Side-chain replacements in a minibinder against a bacterial rhodanese domain-containing protein

A proline stood at the start of a helix in the target, a bacterial rhodanese domain-containing protein, with a lysine and an arginine close by. Next to it, a second helix offered a face rich in methionine and glutamine. A 68-residue minibinder was modelled across both surfaces. All structures and binding effects here were computed, not measured, and may be mistaken.

Target sequence: MTQIGIIDANDFVSVLKENSNLNILDIRTAIEFENLSLDYPVTHTPLHEINVKEHPKTDKETYILCKAGPRAFKLAEALATNGHENLIVIDGGMISCKSCGAAVKESNTPAPMEEIMQAVQSSFQKFMMDNS

Starting binder, the first lead: QSEFMKEFKKFAEYLEKDPREVRDIFRNRRKFRKFSKKLQKKFGLSREKAEMYLFMFLDFGERDIFKQ

Modelled complex:
């Protein structure tokens, strides 16, 4: 199995400030993304929309972003099992990136946490069913 | 409050009592699997649901889950 890279959020924020063309995959639900996202170009593909066997392979480093890290690591494991390389999980996720000073876009009317948790539950459940 | 939220909060309340045991466990597949099996038995959950709840607990943390 290909090794999965892990980058601390503070190191990742430094890389963001020095690079304008990073390949960042934000796998959070739409509701999470609308509430808070990086003010930096990302590919936003919710986890439940990802089919690991069909996801395109690349030679570029792919930084996988979720809320705190666990979903990103789960996806990275599945992708690595399917031959993907150059996968880097952002340790601490979106929450740590914000705490470390990343530029963000933040909603003035964020959805309540219970609604977010229900969306994440559904998203994770579908991913597991589709990509067992 | 949904059935999902009621069940998940009970699960999270149990994990909160010893959070060190679960911290970073998602990075070690053997430890994660063993721990997930114990939780499946304790709460009567399917593997898929126990794993989902465990990942959600690690992802959201107690402040978000319990809203103080």
């Amino acid at each position: 199995m290909t090794q999965i890279g892990i980058i601390d959020a503070n190191d990742f924020v430094s890389v963001l400030k020095e690079n304008s063309n990073l390949n960042i995959l934000d796998i959070r639900t739409a509701i999470e993304f609308e509430n808070l996202s990086l003010d930096y170009p990302v590919t936003h593909t919710p986890l439940h929309e990802i089919n690991v066997k069909e996801h395109p392979k690349t030679d570029k480093e792919t930084y996988i972003l979720c809320k705190a890290g666990p979903r990103a690591f789960k996806l990275a494991e599945a992708l690595a099992t399917n031959g993907h390389e150059n996968l880097i999980v952002i340790d601490g996720g979106m929450i740590s990136c914000k705490s470390c000073g990343a530029a963000v876009k933040e909603s003035n009317t964020p959805a309540p946490m219970e609604e977010i948790m229900q969306a994440v539950q559904s998203s994770f459940q579908k991913f597991m069913m589709d990509n067992s | 409050q949904s059935e999902f939220m009621k069940e998940f909060k009970k699960f999270a309340e149990y994990l909160e009592k010893d959070p060190r045991e679960v911290r970073d466990i998602f990075r070690n597949r053997r430890k994660f699997r063993k721990f997930s099996k114990k939780l499946q038995k304790k709460f009567g959950l399917s593997r898929e649901k126990a794993e989902m709840y465990l990942f959600m607990f690690l992802d959201f943390g107690e402040r978000d889950i319990f809203k103080q």

Looked at F26R first. Predicted call: reduced binding. The binder's loop residue F26 had rested against target P70 and F73, and arginine exchanged those contacts for a salt bridge with target D91. The charge pair apparently could not make up for uncovering the nonpolar patch.

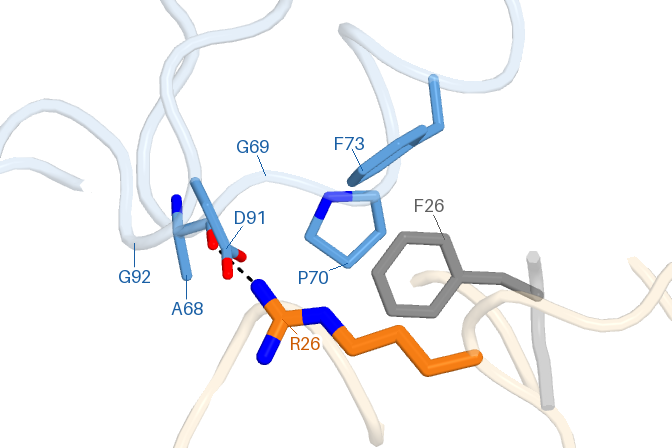
F26R near target P70, F73 and D91, with the old side chain gray, the new one orange and target residues blue. Throughout, dashed lines are the polar contacts of just the one model drawn; only those that persist from model to model count as bonds in the text.

Introducing R27K gave no real shift in predicted binding. At this loop position, lysine formed a salt bridge with target D91 just as arginine had, suggesting that either positive group would serve. The starting design remained the current lead.

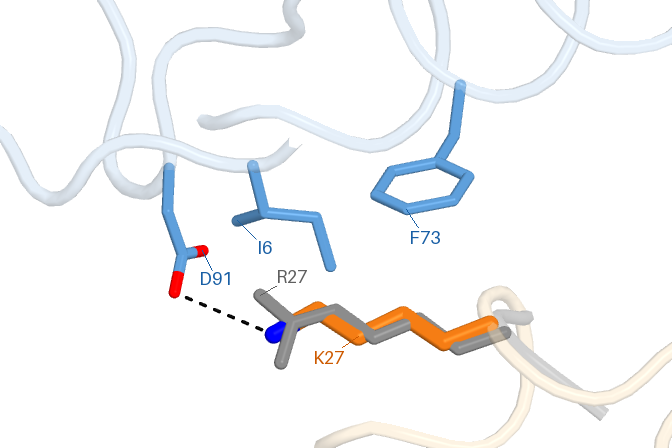
R27K beside target I6, F73 and D91.

The binder was altered by S2N+M52Y+M56L, and its predicted grip loosened greatly. Binder S2 had hydrogen-bonded to target Q118, while the two helix 3 methionines had lain along target M117, V120, Q121, F124 and Q125. The mutant could not be placed reliably. Flexible methionines may fit that face better than a ring or a branched chain, but no single replacement could be blamed.

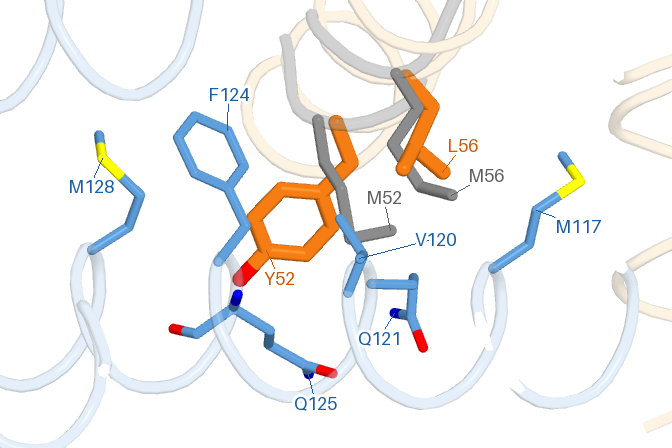
M52Y and M56L with target M117, V120, Q121 and F124.

Looked at F26Y+E51D+F55G next. Predicted call: about the same binding. Glycine gave up most of the contact that F55, in helix 3, had made with target P70, K74 and F124. Meanwhile, binder Y26 kept the ring's contacts and added hydrogen bonds to target D91 and the A68 backbone, and binder D51 formed a salt bridge with target K74. Gains and losses may have cancelled, and the mutant was set aside.

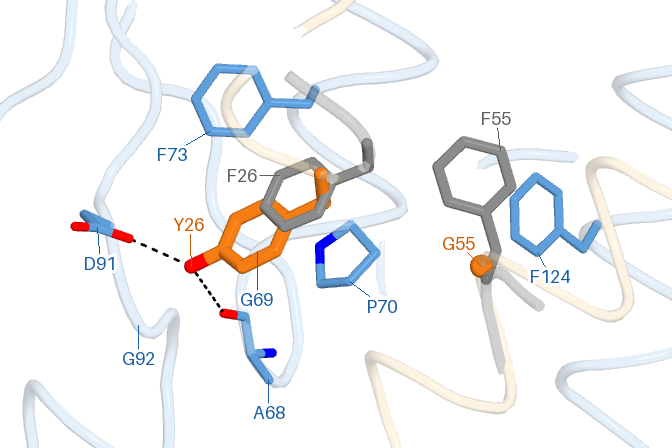
F26Y and F55G with target A68, P70, F73, D91 and F124.

Introducing F55Y brought an improvement in predicted binding. Tyrosine sat against target P70, K74 and F124, as phenylalanine had, so the contacts alone did not explain the gain. A hydroxyl may suit a spot where nonpolar surface meets charged residues. This mutant became the current lead.

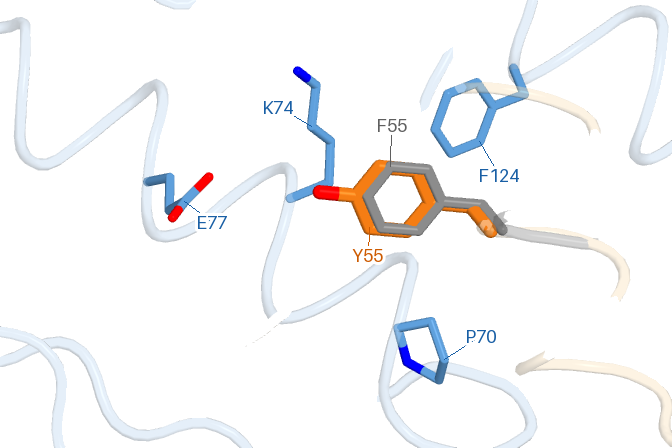
F55Y among target P70, K74, E77 and F124.

The current lead was altered by E48Y+Y55H+F60Y, all in helix 3. Its modelled grip weakened sharply. Binder Y48 reached target M128 and S132, and H55 kept the tyrosine's partners. Binder F60 had nestled among target K67, M113, I116, M117 and V120, whereas Y60 lost V120 and hydrogen-bonded to target E32. Added polarity in that greasy pocket may have been costly, as may the smaller ring at 55.

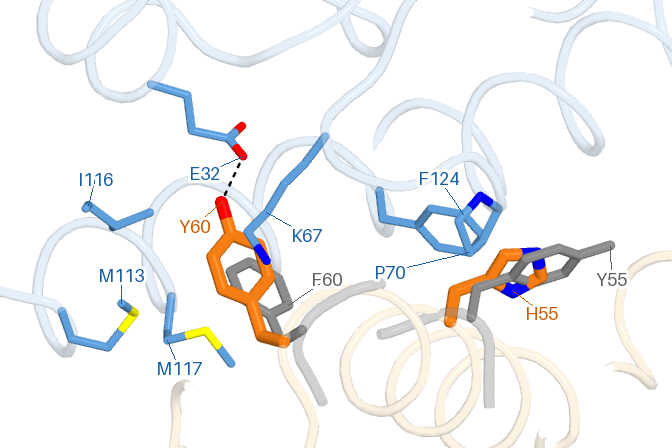
F60Y and Y55H with target E32, K67, P70, M117 and F124.

Looked at M5Q+R27H+F60Y. Predicted call: greatly reduced binding. In helix 1, Q5 lost the methionine's contact with target M117, and in the loop, H27 lost the salt bridge to target D91. Binder S2 and F4 also let go of target Q118. Y60 again bonded to target E32, this time keeping V120, so losing V120 could not account for both declines.

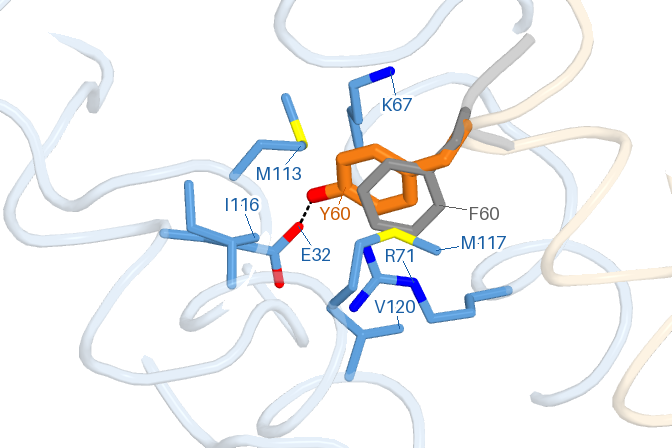
F60Y with target E32, K67, M113, M117 and V120.

Introducing F26V+L58I+D59Y led to a steep decline in predicted binding. All three original residues had touched target P70, and D59 in helix 3 had also paired with target R71 and hydrogen-bonded to the A68 backbone. No dependable bound arrangement emerged. Removing the acid was a plausible cause, though the ring at 26 disappeared with it.

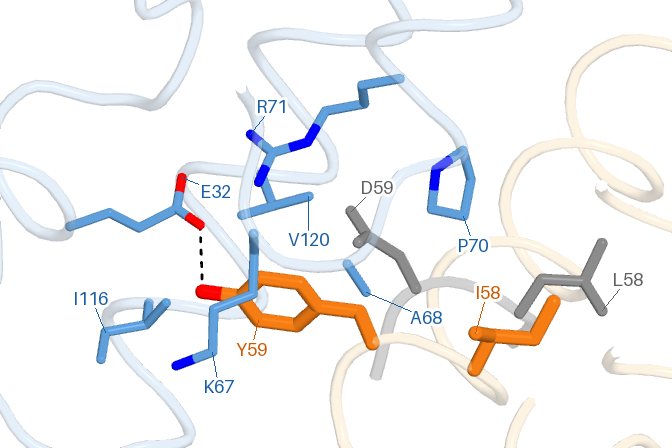
D59Y and L58I near target K67, A68, P70 and R71.

The binder was altered by R27K+L58N+D59E, and its predicted grip tightened. K27 still paired with target D91, and N58 still touched target P70. E59 kept the salt bridge to target R71 and now hydrogen-bonded to the backbone of K67 and R71 as well as A68, although binder E51 lost a salt bridge with target K74. Exposed backbone amides at the start of a helix welcome a carboxylate, and glutamate's reach may have helped, but its effect was not isolated. All three replacements were carried forward.

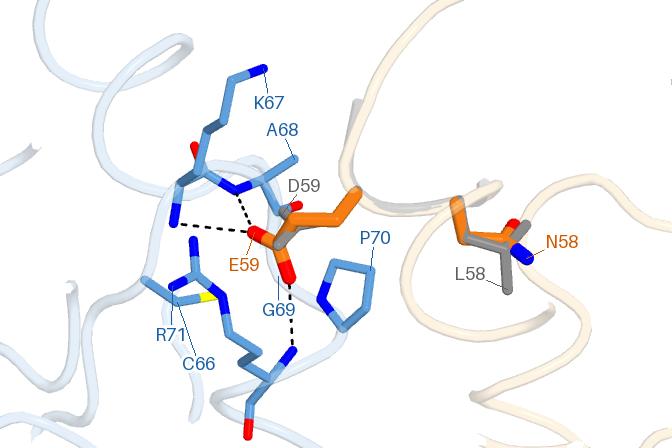
D59E and L58N along target C66 through R71.

Looked at Q1N+F8M+M52Q. Predicted call: much weaker binding. Q52 hydrogen-bonded to the backbone of target Q121 and stayed against F124, but lost Q125. Binder N1 picked up target Q118 as S2 released it, and M8 in helix 1 lost a faint contact with target M117. A polar amide may have been a poor substitute for methionine at 52, though the other replacements could have contributed.

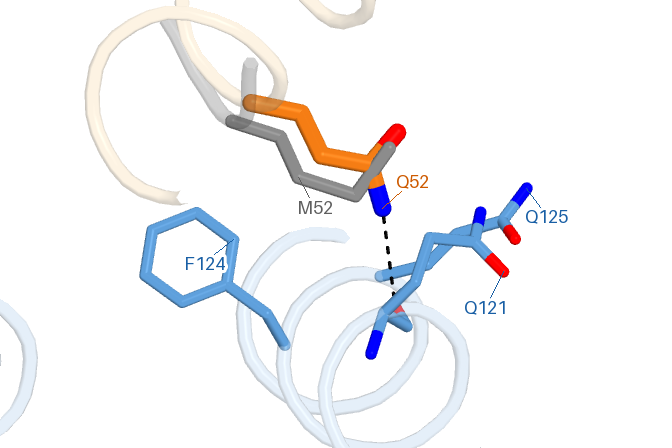
M52Q beside target Q121, F124 and Q125.

Introducing E51D+E59D+D64E left predicted binding about level, and the current lead stayed. Binder D51 remained marginal, and E64 in helix 4 kept the salt bridge to target K67 and the contact with M113. D59 surrendered the extra backbone hydrogen bonds but still paired with target R71. This suggested that charge mattered more than length at 59, and cautioned against crediting glutamate alone for the earlier gain.

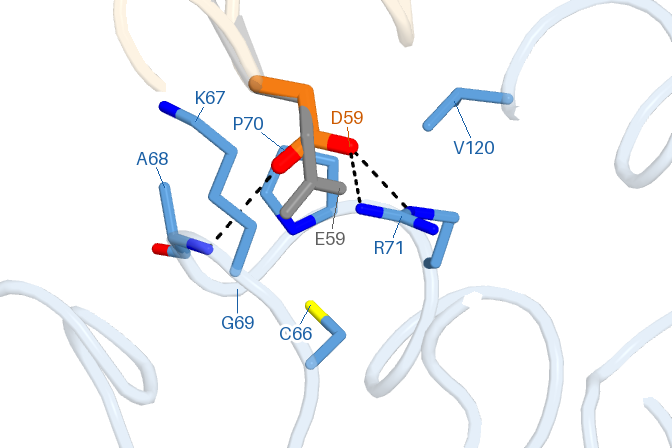
E59D with target K67, A68, P70 and R71.

The binder was altered by S2L+E48D+M52F. Its computed hold became far looser. L2 could not supply serine's side-chain hydrogen bond to target Q118, and the shorter D48 no longer reached target M128. Binder F4 and M5 lost target Q118 and E114, respectively. F52 kept the methionine's partners, so the harm may have come from the edges of the interface, or from the ring's bulk shifting them.

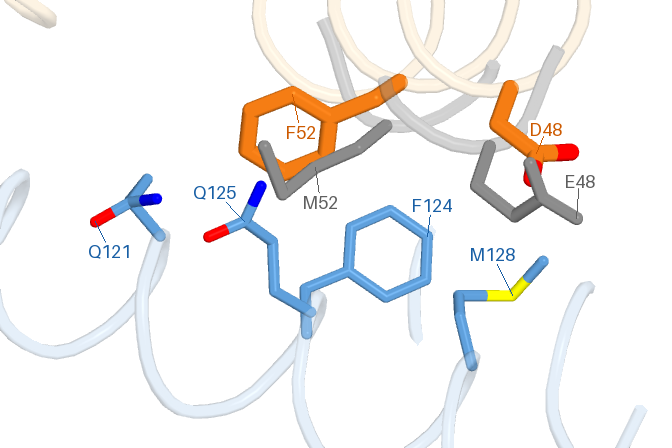
M52F and E48D with target Q121, F124, Q125 and M128.

Looked at M56F alone. Predicted call: reduced binding. The ring met target M117, V120 and Q121, as methionine had, but binder S2 and F4 lost target Q118, and binder M5 lost target E114. A rigid, bulky group on helix 3 may have nudged the binder's N-terminal segment away.

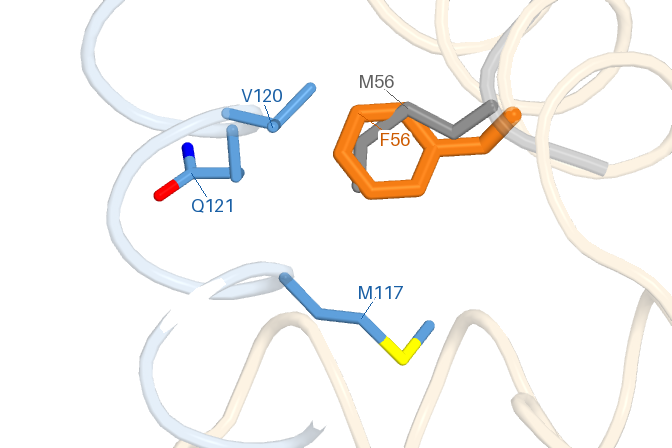
M56F against target M117, V120 and Q121.

Introducing F26Y+E48M+F57Y produced a gain in predicted binding. M48 in helix 3 touched target M129 as well as M128, plausibly a better match for two methionines than an acid had been. Y26 stayed on target G69, P70 and F73, neighbouring K27 gained contact with F73, and position 57 made no lasting target contact before or after. The credit could not be divided, and all three replacements joined the current lead.

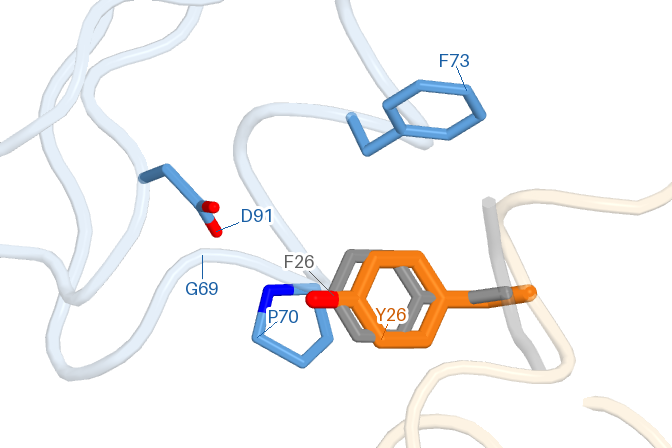
F26Y beside target G69, P70, F73 and D91.

The binder was altered by F8L+K34R+R63E, and its predicted grip slackened. Position 8 only grazed target M117 with either side chain, while 34 in helix 2 and 63 in helix 4 stayed off the interface. Binder M52 lost target Q125, but binder M56 and Q68 gained target M117 and E114, respectively. These contacts offered no clear explanation.

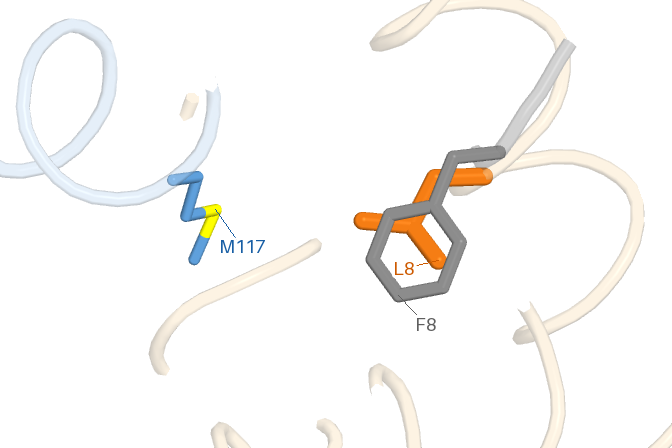
F8L near target M117.

Looked at K27R+M48A+F60L. Predicted call: sharply reduced binding. R27 preserved the lysine's contacts, but A48 fell short of target M128 and M129. L60 retained only target M117 from the pocket that phenylalanine had filled, and the backbone of binder E59 lost its hydrogen bond to target K67. Shrinking two hydrophobic side chains probably did the damage, in unknown shares.

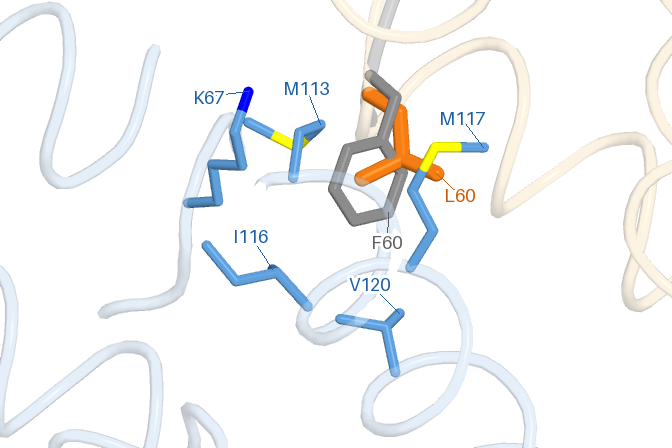
F60L among target K67, M113, I116, M117 and V120.

Introducing D18I+E51D+D64E made no appreciable difference to predicted binding. Loop position 18 stayed clear of the target, 51 still only brushed target M128, and E64 held target K67 and M113 as aspartate had. Acid length again seemed unimportant at 51 and 64, and the current lead was retained.

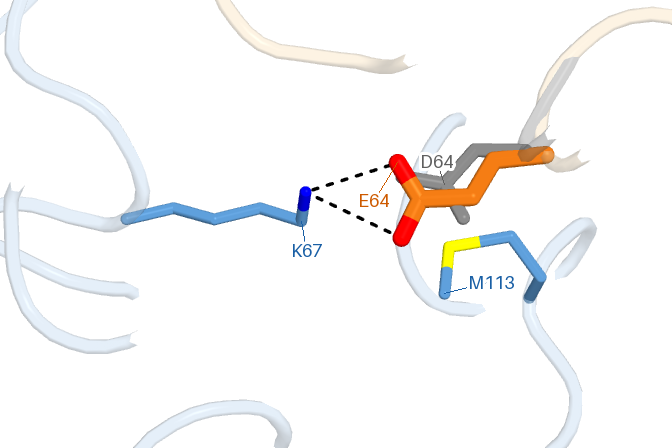
D64E beside target K67 and M113.

The binder was altered by Q1R+E59D+F60Y. Its modelled grip loosened. R1 remained peripheral, and D59 kept its salt bridge to target R71 with less backbone bonding. Y60 hydrogen-bonded to target E32 and lost V120. Since E59D had been tolerated in another combination, suspicion fell on the hydroxyl at 60, although F60Y was never tested alone.

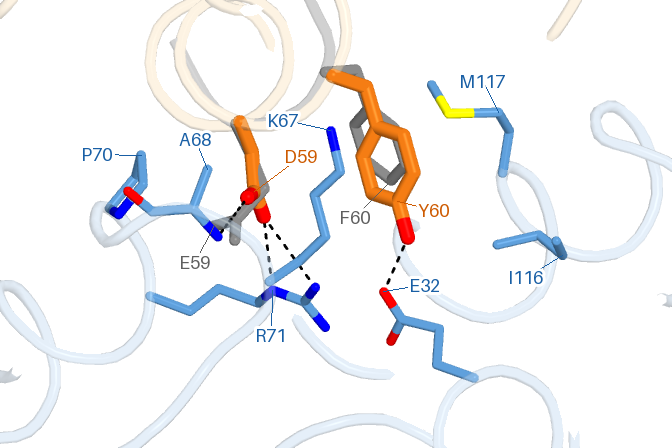
E59D and F60Y with target E32, K67, R71, I116 and M117.

The best design carried F26Y+R27K+E48M+F55Y+F57Y+L58N+D59E. It was predicted to bind far better than the starting binder, with a confidently modelled interface.

Final sequence: QSEFMKEFKKFAEYLEKDPREVRDIYKNRRKFRKFSKKLQKKFGLSRMKAEMYLYMYNEFGERDIFKQ

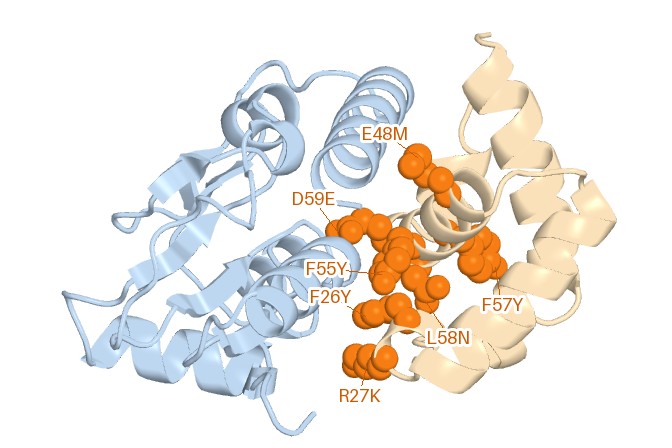
The final complex, with the target pale blue, the binder pale orange and side chains that differ from the start as orange spheres.

Around target P70, the predictions favored aromatic rings: phenylalanine or tyrosine at binder position 26, and tyrosine at 55, the only replacement shown to help by itself. Nearby, they favored matching charges, with lysine or arginine at 27 for target D91, an acid at 59 for target R71 and the adjacent backbone, and an acid of either length at 64 for target K67. Along the target's methionine-rich helix, they favored phenylalanine at binder position 60 and flexible methionines at 48, 52 and 56, with binder S2, F4 and M5 seated around target M117 and Q118.

The predictions argued against arginine at 26 and phenylalanine at 56. Less directly, from combined replacements, they argued against tyrosine or leucine at 60, a ring or an amide at 52, a short side chain at 48, and removal of the charge at 27 or 59.